Engineer: The surface in question is an exposed, phenylalanine-rich sheet edged with lysines, on a putative cold-shock DNA-binding protein. The binder covering it is a nanobody, numbered sequentially rather than by an antibody scheme.

Target: MPTGTVKFFNEDKGFGFITPENGGTDVFVHVSALQRGGTLKEGQKVSYELGQDRKTGKSKAENVSAL

Starting nanobody: QVQLQESGGGLVQAGGSLRLSCAASGTSEKIFIMGWYRQAPGKEREFVATILNSGMAFYADSVKGRFTISRDNAKNTVYLQMNSLKPEDTAVYYCAVDFESRLKTSYWGQGTQVTVSS

This is the structural model for those sequences.
């Protein structure tokens, strides 16, 4: 299961980016992808799944959980 | 410097439709994210919908299937088509934009009132 660190998260607007632990491009995360709700903070370690948006084919984080 | 102008709010009966628009001006930088948020009296502002410059869109559960966000990148304008409106949708709707170069800075419009009567 991929893991990474929250690079940035805008709590007021509910979006940010995850830097993957094993390298690669940053992954967009929206607060709606959090399994338990709530919010994220910069520097937080998370597990996630890499998904694709069905309309655009672009990657996004899914099923995100704080570690 | 960055200015956001919302329009399209008003009074509508339950079951009706409204289309909100928000035009951004005062910048030559491409807008990364555009979105809509709402605040009812006595409540905290809540997320409604957001759309990235790629077209990827996200919705609050309470509006999925009823609201559609879209954007026109040439006009720097974001739209919210609101169908099957309910009294619970009554709120001030705020447009917001974000730039990739400064994601920690929030840009917000002044808001437009949407009132849904039963």

Analyst: All structures and binding effects here are computed, not measured. The nanobody's CDR1 and CDR3 loops lie over the target's Phe8, Phe15 and Phe17. CDR2 covers the target's Phe28, His30, Lys58 and Lys60, while framework and CDR3 residues surround its Lys13.

Engineer: The first round changes the binder's threonine 50 to serine and phenylalanine 58 to tryptophan in CDR2, and tyrosine 107 to phenylalanine in CDR3. What happens?

Analyst: Predicted affinity is lower, so the start remains the parent sequence. Phe58 rests against the target's Phe28, His30 and Lys60, while Thr50 and Tyr107 only graze the target. Tryptophan may crowd that site, but the variant has no reliable placement to inspect.

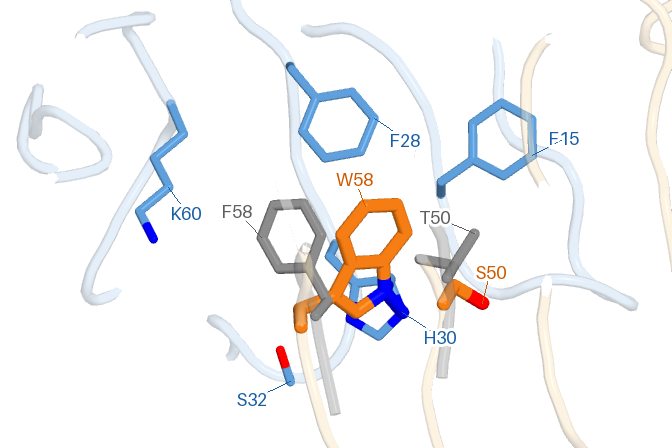
Binder Trp58 and Ser50 near target Phe28, His30 and Lys60, with old side chains gray, new ones orange and target residues blue. Only one of the repeated predictions is pictured each time, with dashes for its possible hydrogen bonds; only those that persist from model to model count as bonds in the text.

Engineer: What about isoleucine 33 to leucine in CDR1, with aspartate 98 to valine in CDR3?

Analyst: A predicted gain, and the pair enters the parent sequence. Leu33 keeps the target's Phe15 but releases Phe28, and binder Phe32 now meets both. Val98 gives up aspartate's salt bridge to target Lys13 yet still touches Lys13 and Phe15. Binder Ser106 gains a hydrogen bond to target Asn10, while Val97 loses its backbone bond to Lys13. An uncharged residue may suit the aromatic surface, though neither substitution is isolated.

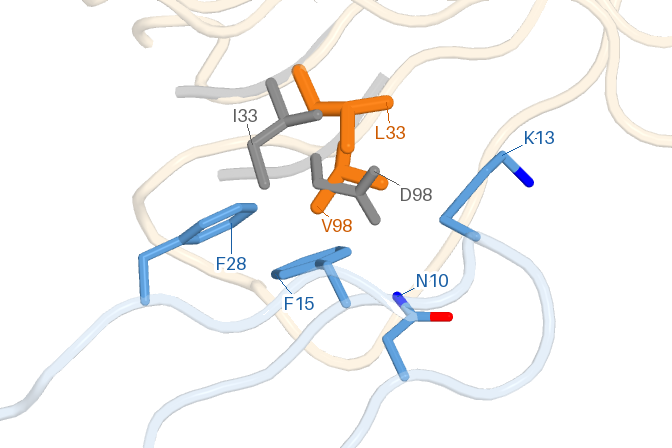
Binder Val98 and Leu33 with target Lys13, Phe15 and Phe28.

Engineer: And valine 98 to proline with leucine 103 to tryptophan, both in CDR3?

Analyst: These are expected to hurt badly and are dropped. Besides Val98's contacts, the parent has Leu103 against the target's Phe8 and Phe15, its backbone bonded to Asn10. Proline could distort the loop or tryptophan overfill the site, but the variant's binding geometry is uncertain.

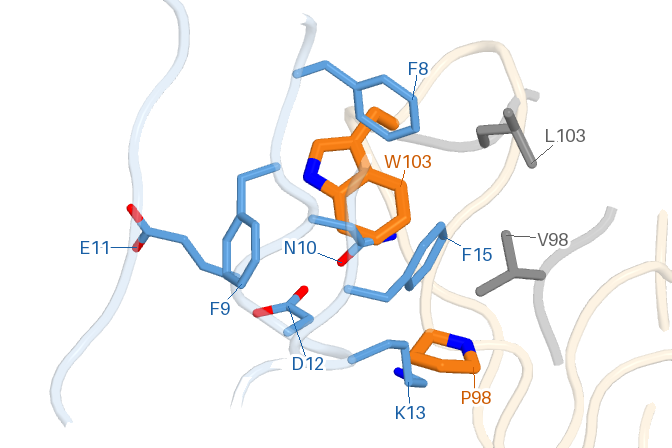
Binder Trp103 and Pro98, overlaid on the earlier pose, near target Phe8, Lys13 and Phe15.

Engineer: Suppose CDR3 takes leucine 103 to valine, threonine 105 to methionine and serine 106 to arginine?

Analyst: A large predicted loss, leaving the parent unchanged. No dependable pose emerges. Valine shortens Leu103's reach, and arginine puts positive charge where Ser106 hydrogen-bonds to the target's Asn10 and Lys13. Either could matter, as could enlarging Thr105, which only brushes Asn10.

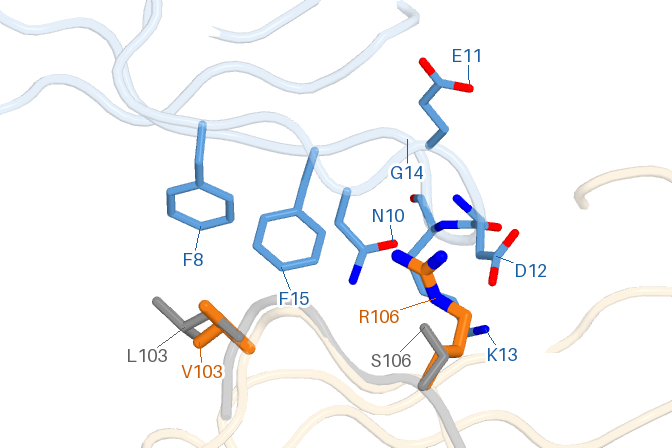
Binder Val103 and Arg106, overlaid on the earlier pose, near target Phe8, Asn10 and Lys13.

Engineer: How does alanine 57 to threonine in CDR2 fare with lysine 104 to arginine and tyrosine 107 to proline in CDR3?

Analyst: Predicted affinity is higher, and all three are carried forward. Like lysine, Arg104 lies against the target's Phe8 and forms a salt bridge with Glu42. Position 57 makes no lasting contact either way, Pro107 now skims target Lys13, and binder Ser106 adds a backbone hydrogen bond to that lysine. Arginine's flat charged group may suit the ring, or proline may steady the loop; the credit cannot be divided.

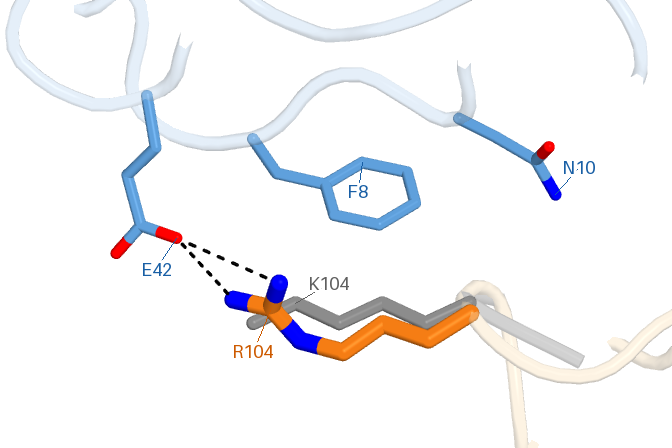
Binder Arg104 beside target Phe8 and Glu42.

Engineer: Next comes leucine 33 to tyrosine with leucine 103 to proline.

Analyst: The predicted loss is large, and both are discarded. Tyr33 keeps the target's Phe15 and adds contact with Lys13, including a hydrogen bond to its backbone. Pro103 retains Phe8 and Asn10 but leaves Phe15. Uncovering that ring may outweigh the new bond.

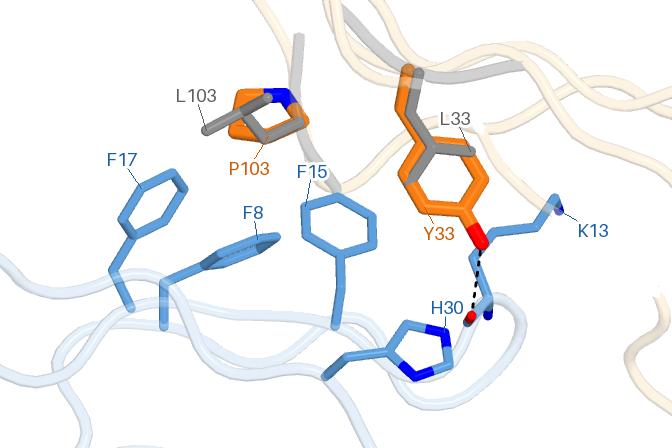
Binder Pro103 and Tyr33 with target Phe8, Lys13 and Phe15.

Engineer: What does leucine 33 to phenylalanine do alone?

Analyst: It is expected to hurt, so leucine stays. Both side chains meet the target's Phe15, and binder Met56 even picks up target Thr56. The contacts do not explain the loss; perhaps a rigid ring fits less well.

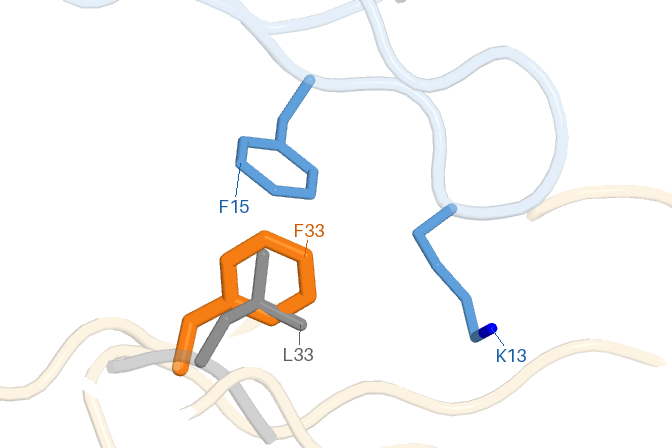
Binder Phe33 near target Lys13 and Phe15.

Engineer: And valine 98 to threonine?

Analyst: Predicted affinity is essentially unchanged, and the parent keeps valine. Thr98 holds the target's Phe15 but loses Lys13, while binder Met56 again reaches target Thr56. The similar branched shape seems sufficient, even with a hydroxyl.

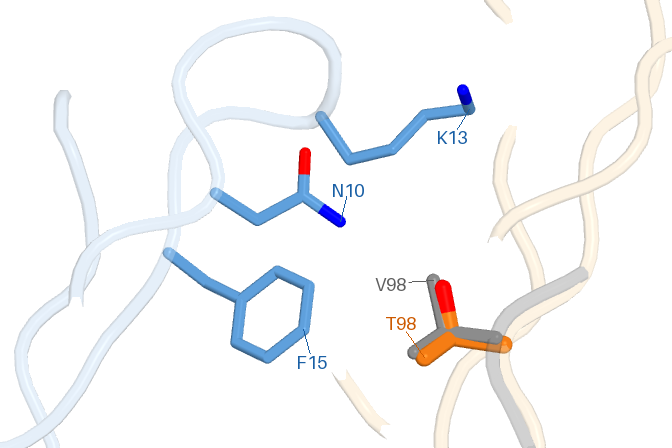
Binder Thr98 near target Asn10, Lys13 and Phe15.

Engineer: This round tries serine 101 to arginine in CDR3.

Analyst: That is expected to help, and Arg101 joins the parent sequence. Neither residue has a persistent target contact. Binder Met56 gains target Thr56, but it also does so in the previous two rounds without benefit, so the contacts leave this gain unexplained.

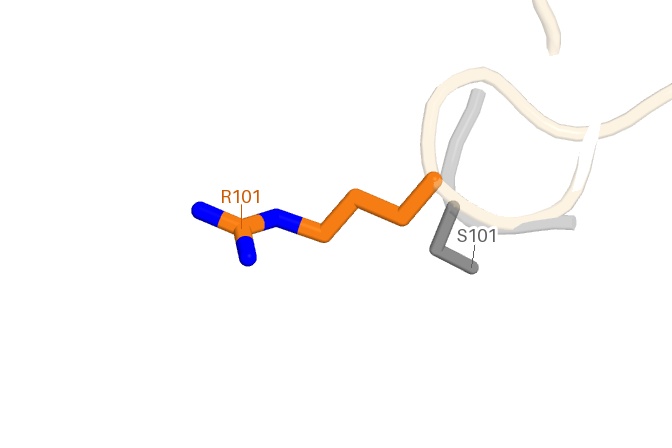
Binder Arg101, with no target residue close enough to draw.

Engineer: What if leucine 33 to isoleucine, arginine 104 to lysine and proline 107 to tyrosine restore those starting residues?

Analyst: Predicted affinity is much lower, so the parent stands. Ile33 still meets the target's Phe15, and Lys104 still meets Phe8 and Glu42. Tyr107 loses proline's faint touch on Lys13, and binder Met56 leaves target Thr56. Such small differences hardly explain the drop, which supports the parent's three residues only as a group.

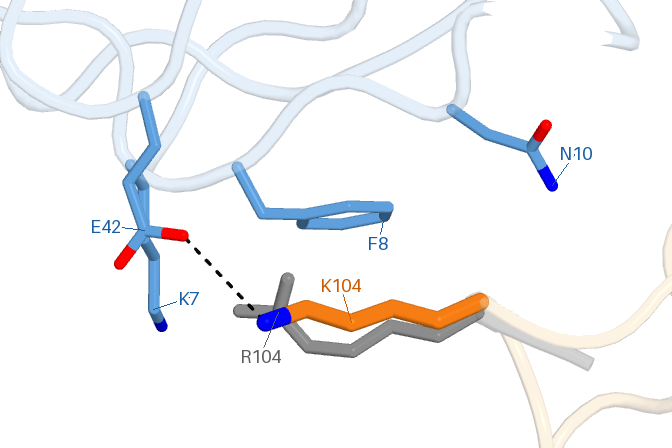
Binder Lys104 beside target Phe8 and Glu42.

Engineer: How about leucine 33 to tyrosine, serine 54 to glutamate in CDR2, and serine 106 to methionine?

Analyst: Together they bring a steep predicted loss and are set aside. Tyr33 keeps the target's Phe15 and hydrogen-bonds to His30 and the Lys13 backbone. Glu54 touches target Lys58 as serine does, without a salt bridge. Met106 keeps only the backbone bond to Lys13, and binder Met56 loses target Thr56. Removing serine's hydroxyl or crowding position 33 could be responsible.

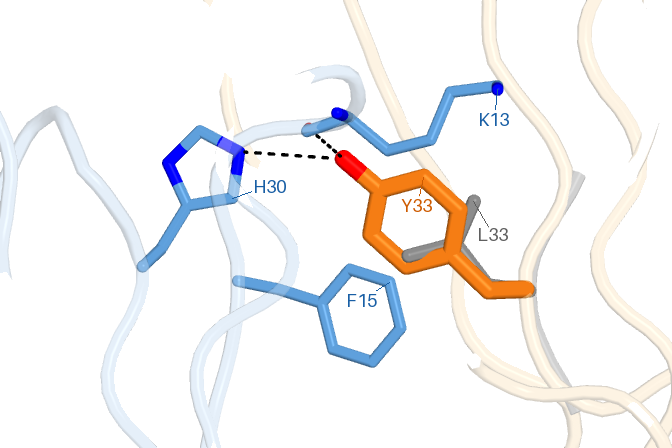
Binder Tyr33 with target Lys13, Phe15 and His30.

Engineer: What follows from arginine 104 to isoleucine alone?

Analyst: A predicted loss, so arginine is retained. Ile104 reaches neither the target's Phe8 nor Glu42. Binder Leu103 also loses its bond to target Asn10, and Val98 and Met56 shed contacts, although Thr50 and Thr105 gain some. A long, positive side chain appears to anchor this edge.

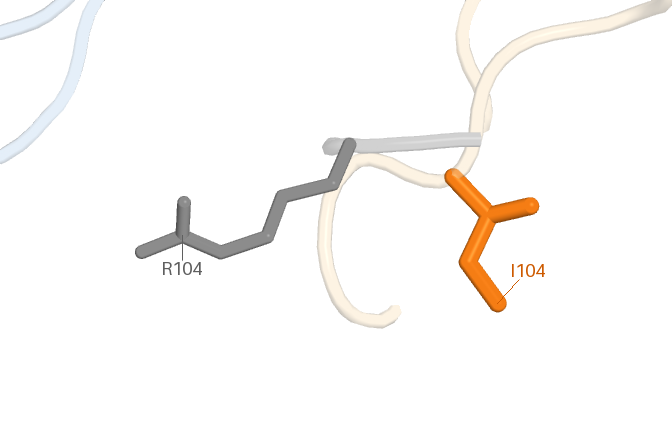
Binder Ile104, with the old binder overlaid on the new pose and no target residue close enough to draw.

Engineer: And leucine 103 to glycine?

Analyst: Predicted affinity falls sharply, and leucine stays. Gly103 loses the target's Phe8, Phe15 and Asn10, and neighbouring binder Arg104 comes away from Phe8 and Glu42. A new hydrogen bond from binder Thr50 to target His30 does not compensate. Leucine probably both covers the rings and positions the loop.

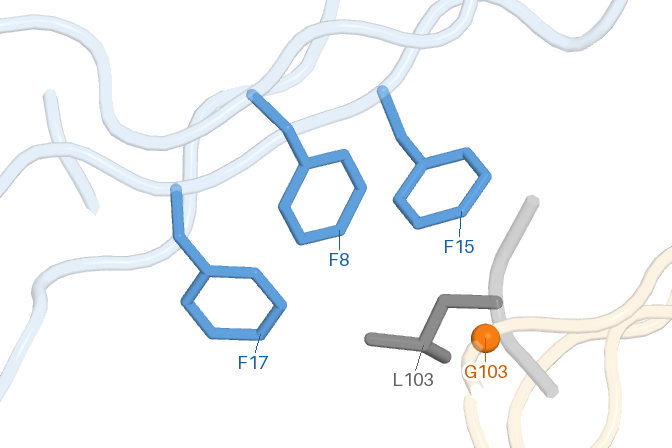
Binder Gly103 near target Phe8, Phe15 and Phe17.

Engineer: Take leucine 33 to proline, threonine 57 to phenylalanine and leucine 103 to tyrosine.

Analyst: This set is expected to hurt greatly and is not kept. It replaces both leucines touching the target's Phe15, along with Thr57, which has no stable contact. Proline may disturb the backbone, but without a trustworthy pose the cause stays open.

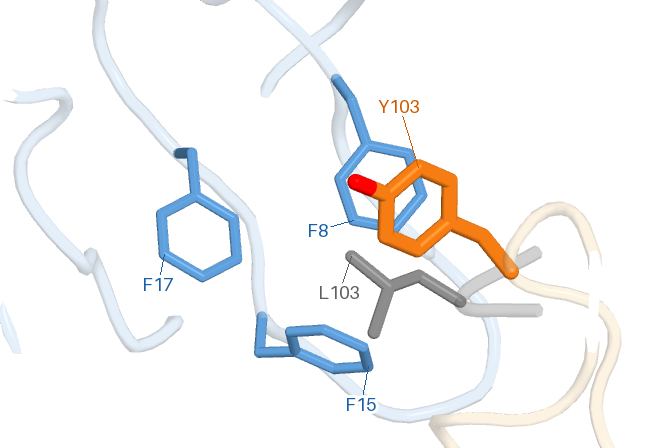
Binder Tyr103, overlaid on the earlier pose, near target Phe8, Phe15 and Phe17.

Engineer: What of methionine 56 to tyrosine in CDR2, with leucine 103 to tyrosine and arginine 104 to methionine?

Analyst: The parent stays, as the predicted loss is severe. Tyr56 trades the target's Thr56 for Gln52 and hydrogen-bonds to the backbone of Asp53 and Lys58. Tyr103 adds Phe17 but loses the Asn10 bond. Met104 abandons Phe8 and Glu42, and binder Ser106 loosens its hold on target Lys13. The added aromatic contacts seemingly cannot offset those losses.

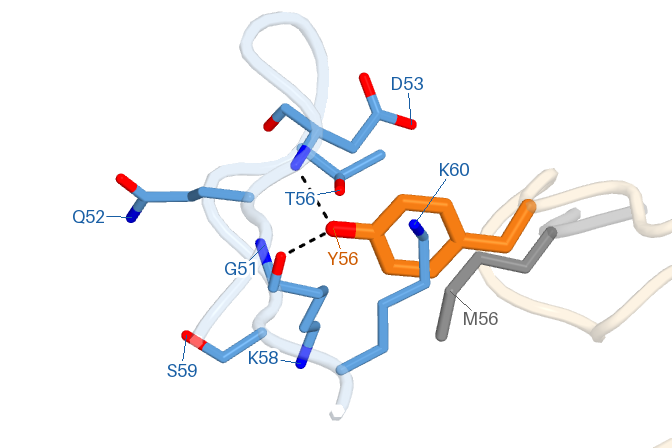
Binder Tyr56 among target Gln52, Asp53, Lys58 and Lys60.

Engineer: And phenylalanine 32 to tryptophan in CDR1?

Analyst: Predicted affinity is lower, so phenylalanine remains. Trp32 keeps the target's Phe15 and Phe28 and adds Phe17. Other contacts shift: binder Phe47, Thr50 and Thr105 gain some, but Val98 leaves target Lys13, Met56 leaves target Thr56, and Leu103 loses its Asn10 bond. The larger ring may nudge the binder out of register.

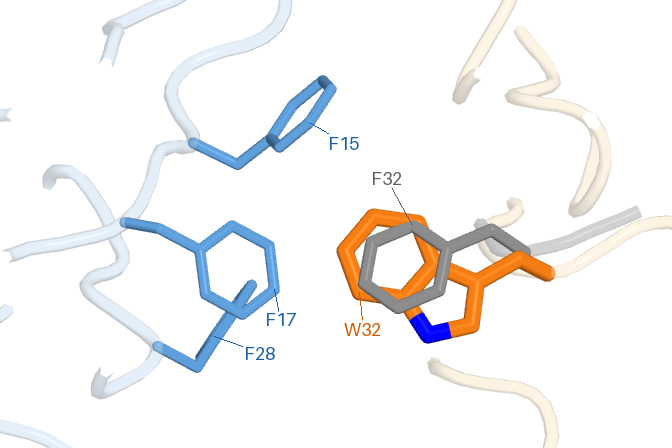
Binder Trp32 against target Phe15, Phe17 and Phe28.

Engineer: What comes of arginine 104 to glutamate with threonine 105 to isoleucine?

Analyst: A large predicted loss, and neither is adopted. Glu104 loses the target's Phe8 and Glu42, plausibly because like charges repel. Ile105 newly touches target Asn10 and Lys13, but binder Leu103 loses Phe15 and Asn10, and Val98 loses Lys13.

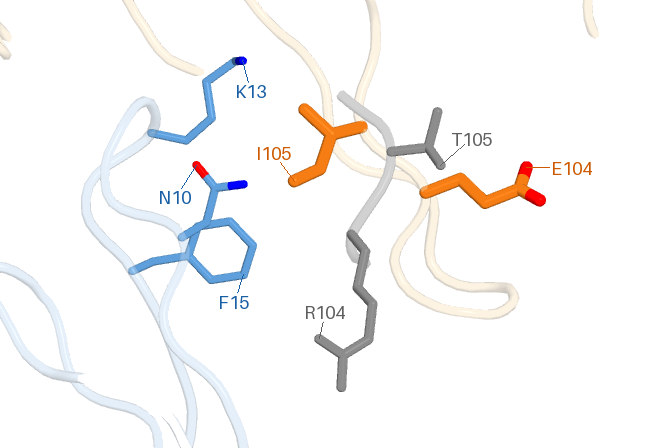
Binder Glu104 and Ile105 near target Asn10, Lys13 and Phe15, with the old binder overlaid on the new pose.

Engineer: Which design comes out best overall?

Analyst: The parent sequence from round nine, carrying Leu33, Thr57, Val98, Arg101, Arg104 and Pro107. Its predicted affinity is far higher than the start's, with moderate confidence in the modelled interface.

Best design: QVQLQESGGGLVQAGGSLRLSCAASGTSEKIFLMGWYRQAPGKEREFVATILNSGMTFYADSVKGRFTISRDNAKNTVYLQMNSLKPEDTAVYYCAVVFERRLRTSPWGQGTQVTVSS

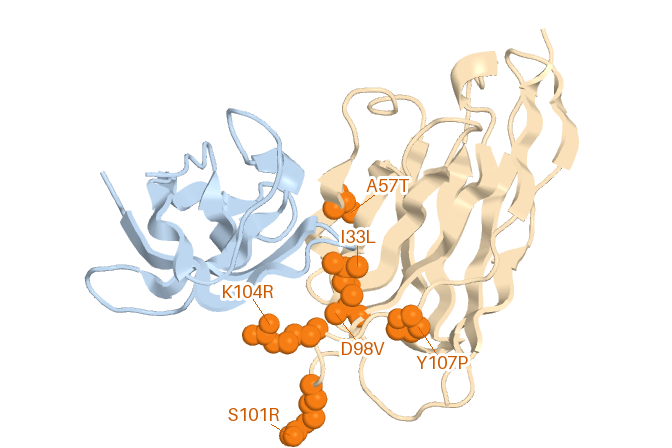
The whole complex, with the target pale blue, the binder pale orange and side chains that differ from the start as orange spheres.

Engineer: So what does this target want from a binder?

Analyst: The predictions favor moderately sized hydrophobic side chains over its exposed rings: binder Leu103 on target Phe8 and Phe15, with Phe32 and Leu33 alongside. Position 98 suits a small, uncharged, branched residue, valine or threonine. Position 104 favors a long, positive side chain spanning target Phe8 and Glu42, with arginine in the best design. Arg101 is also favored, for no visible reason.

Binder Tyr37, Ser106 and Trp108 hold the target's Lys13, while Met56 and Phe58 cover the area around its Lys60, though none is tested alone. The predictions argue against larger rings at binder positions 32 and 33, stripping the side chain from 103, and removing the positive charge at 104. Added contacts often accompany a predicted loss here, especially when CDR3 slips from the target's Phe8, Asn10 and Phe15.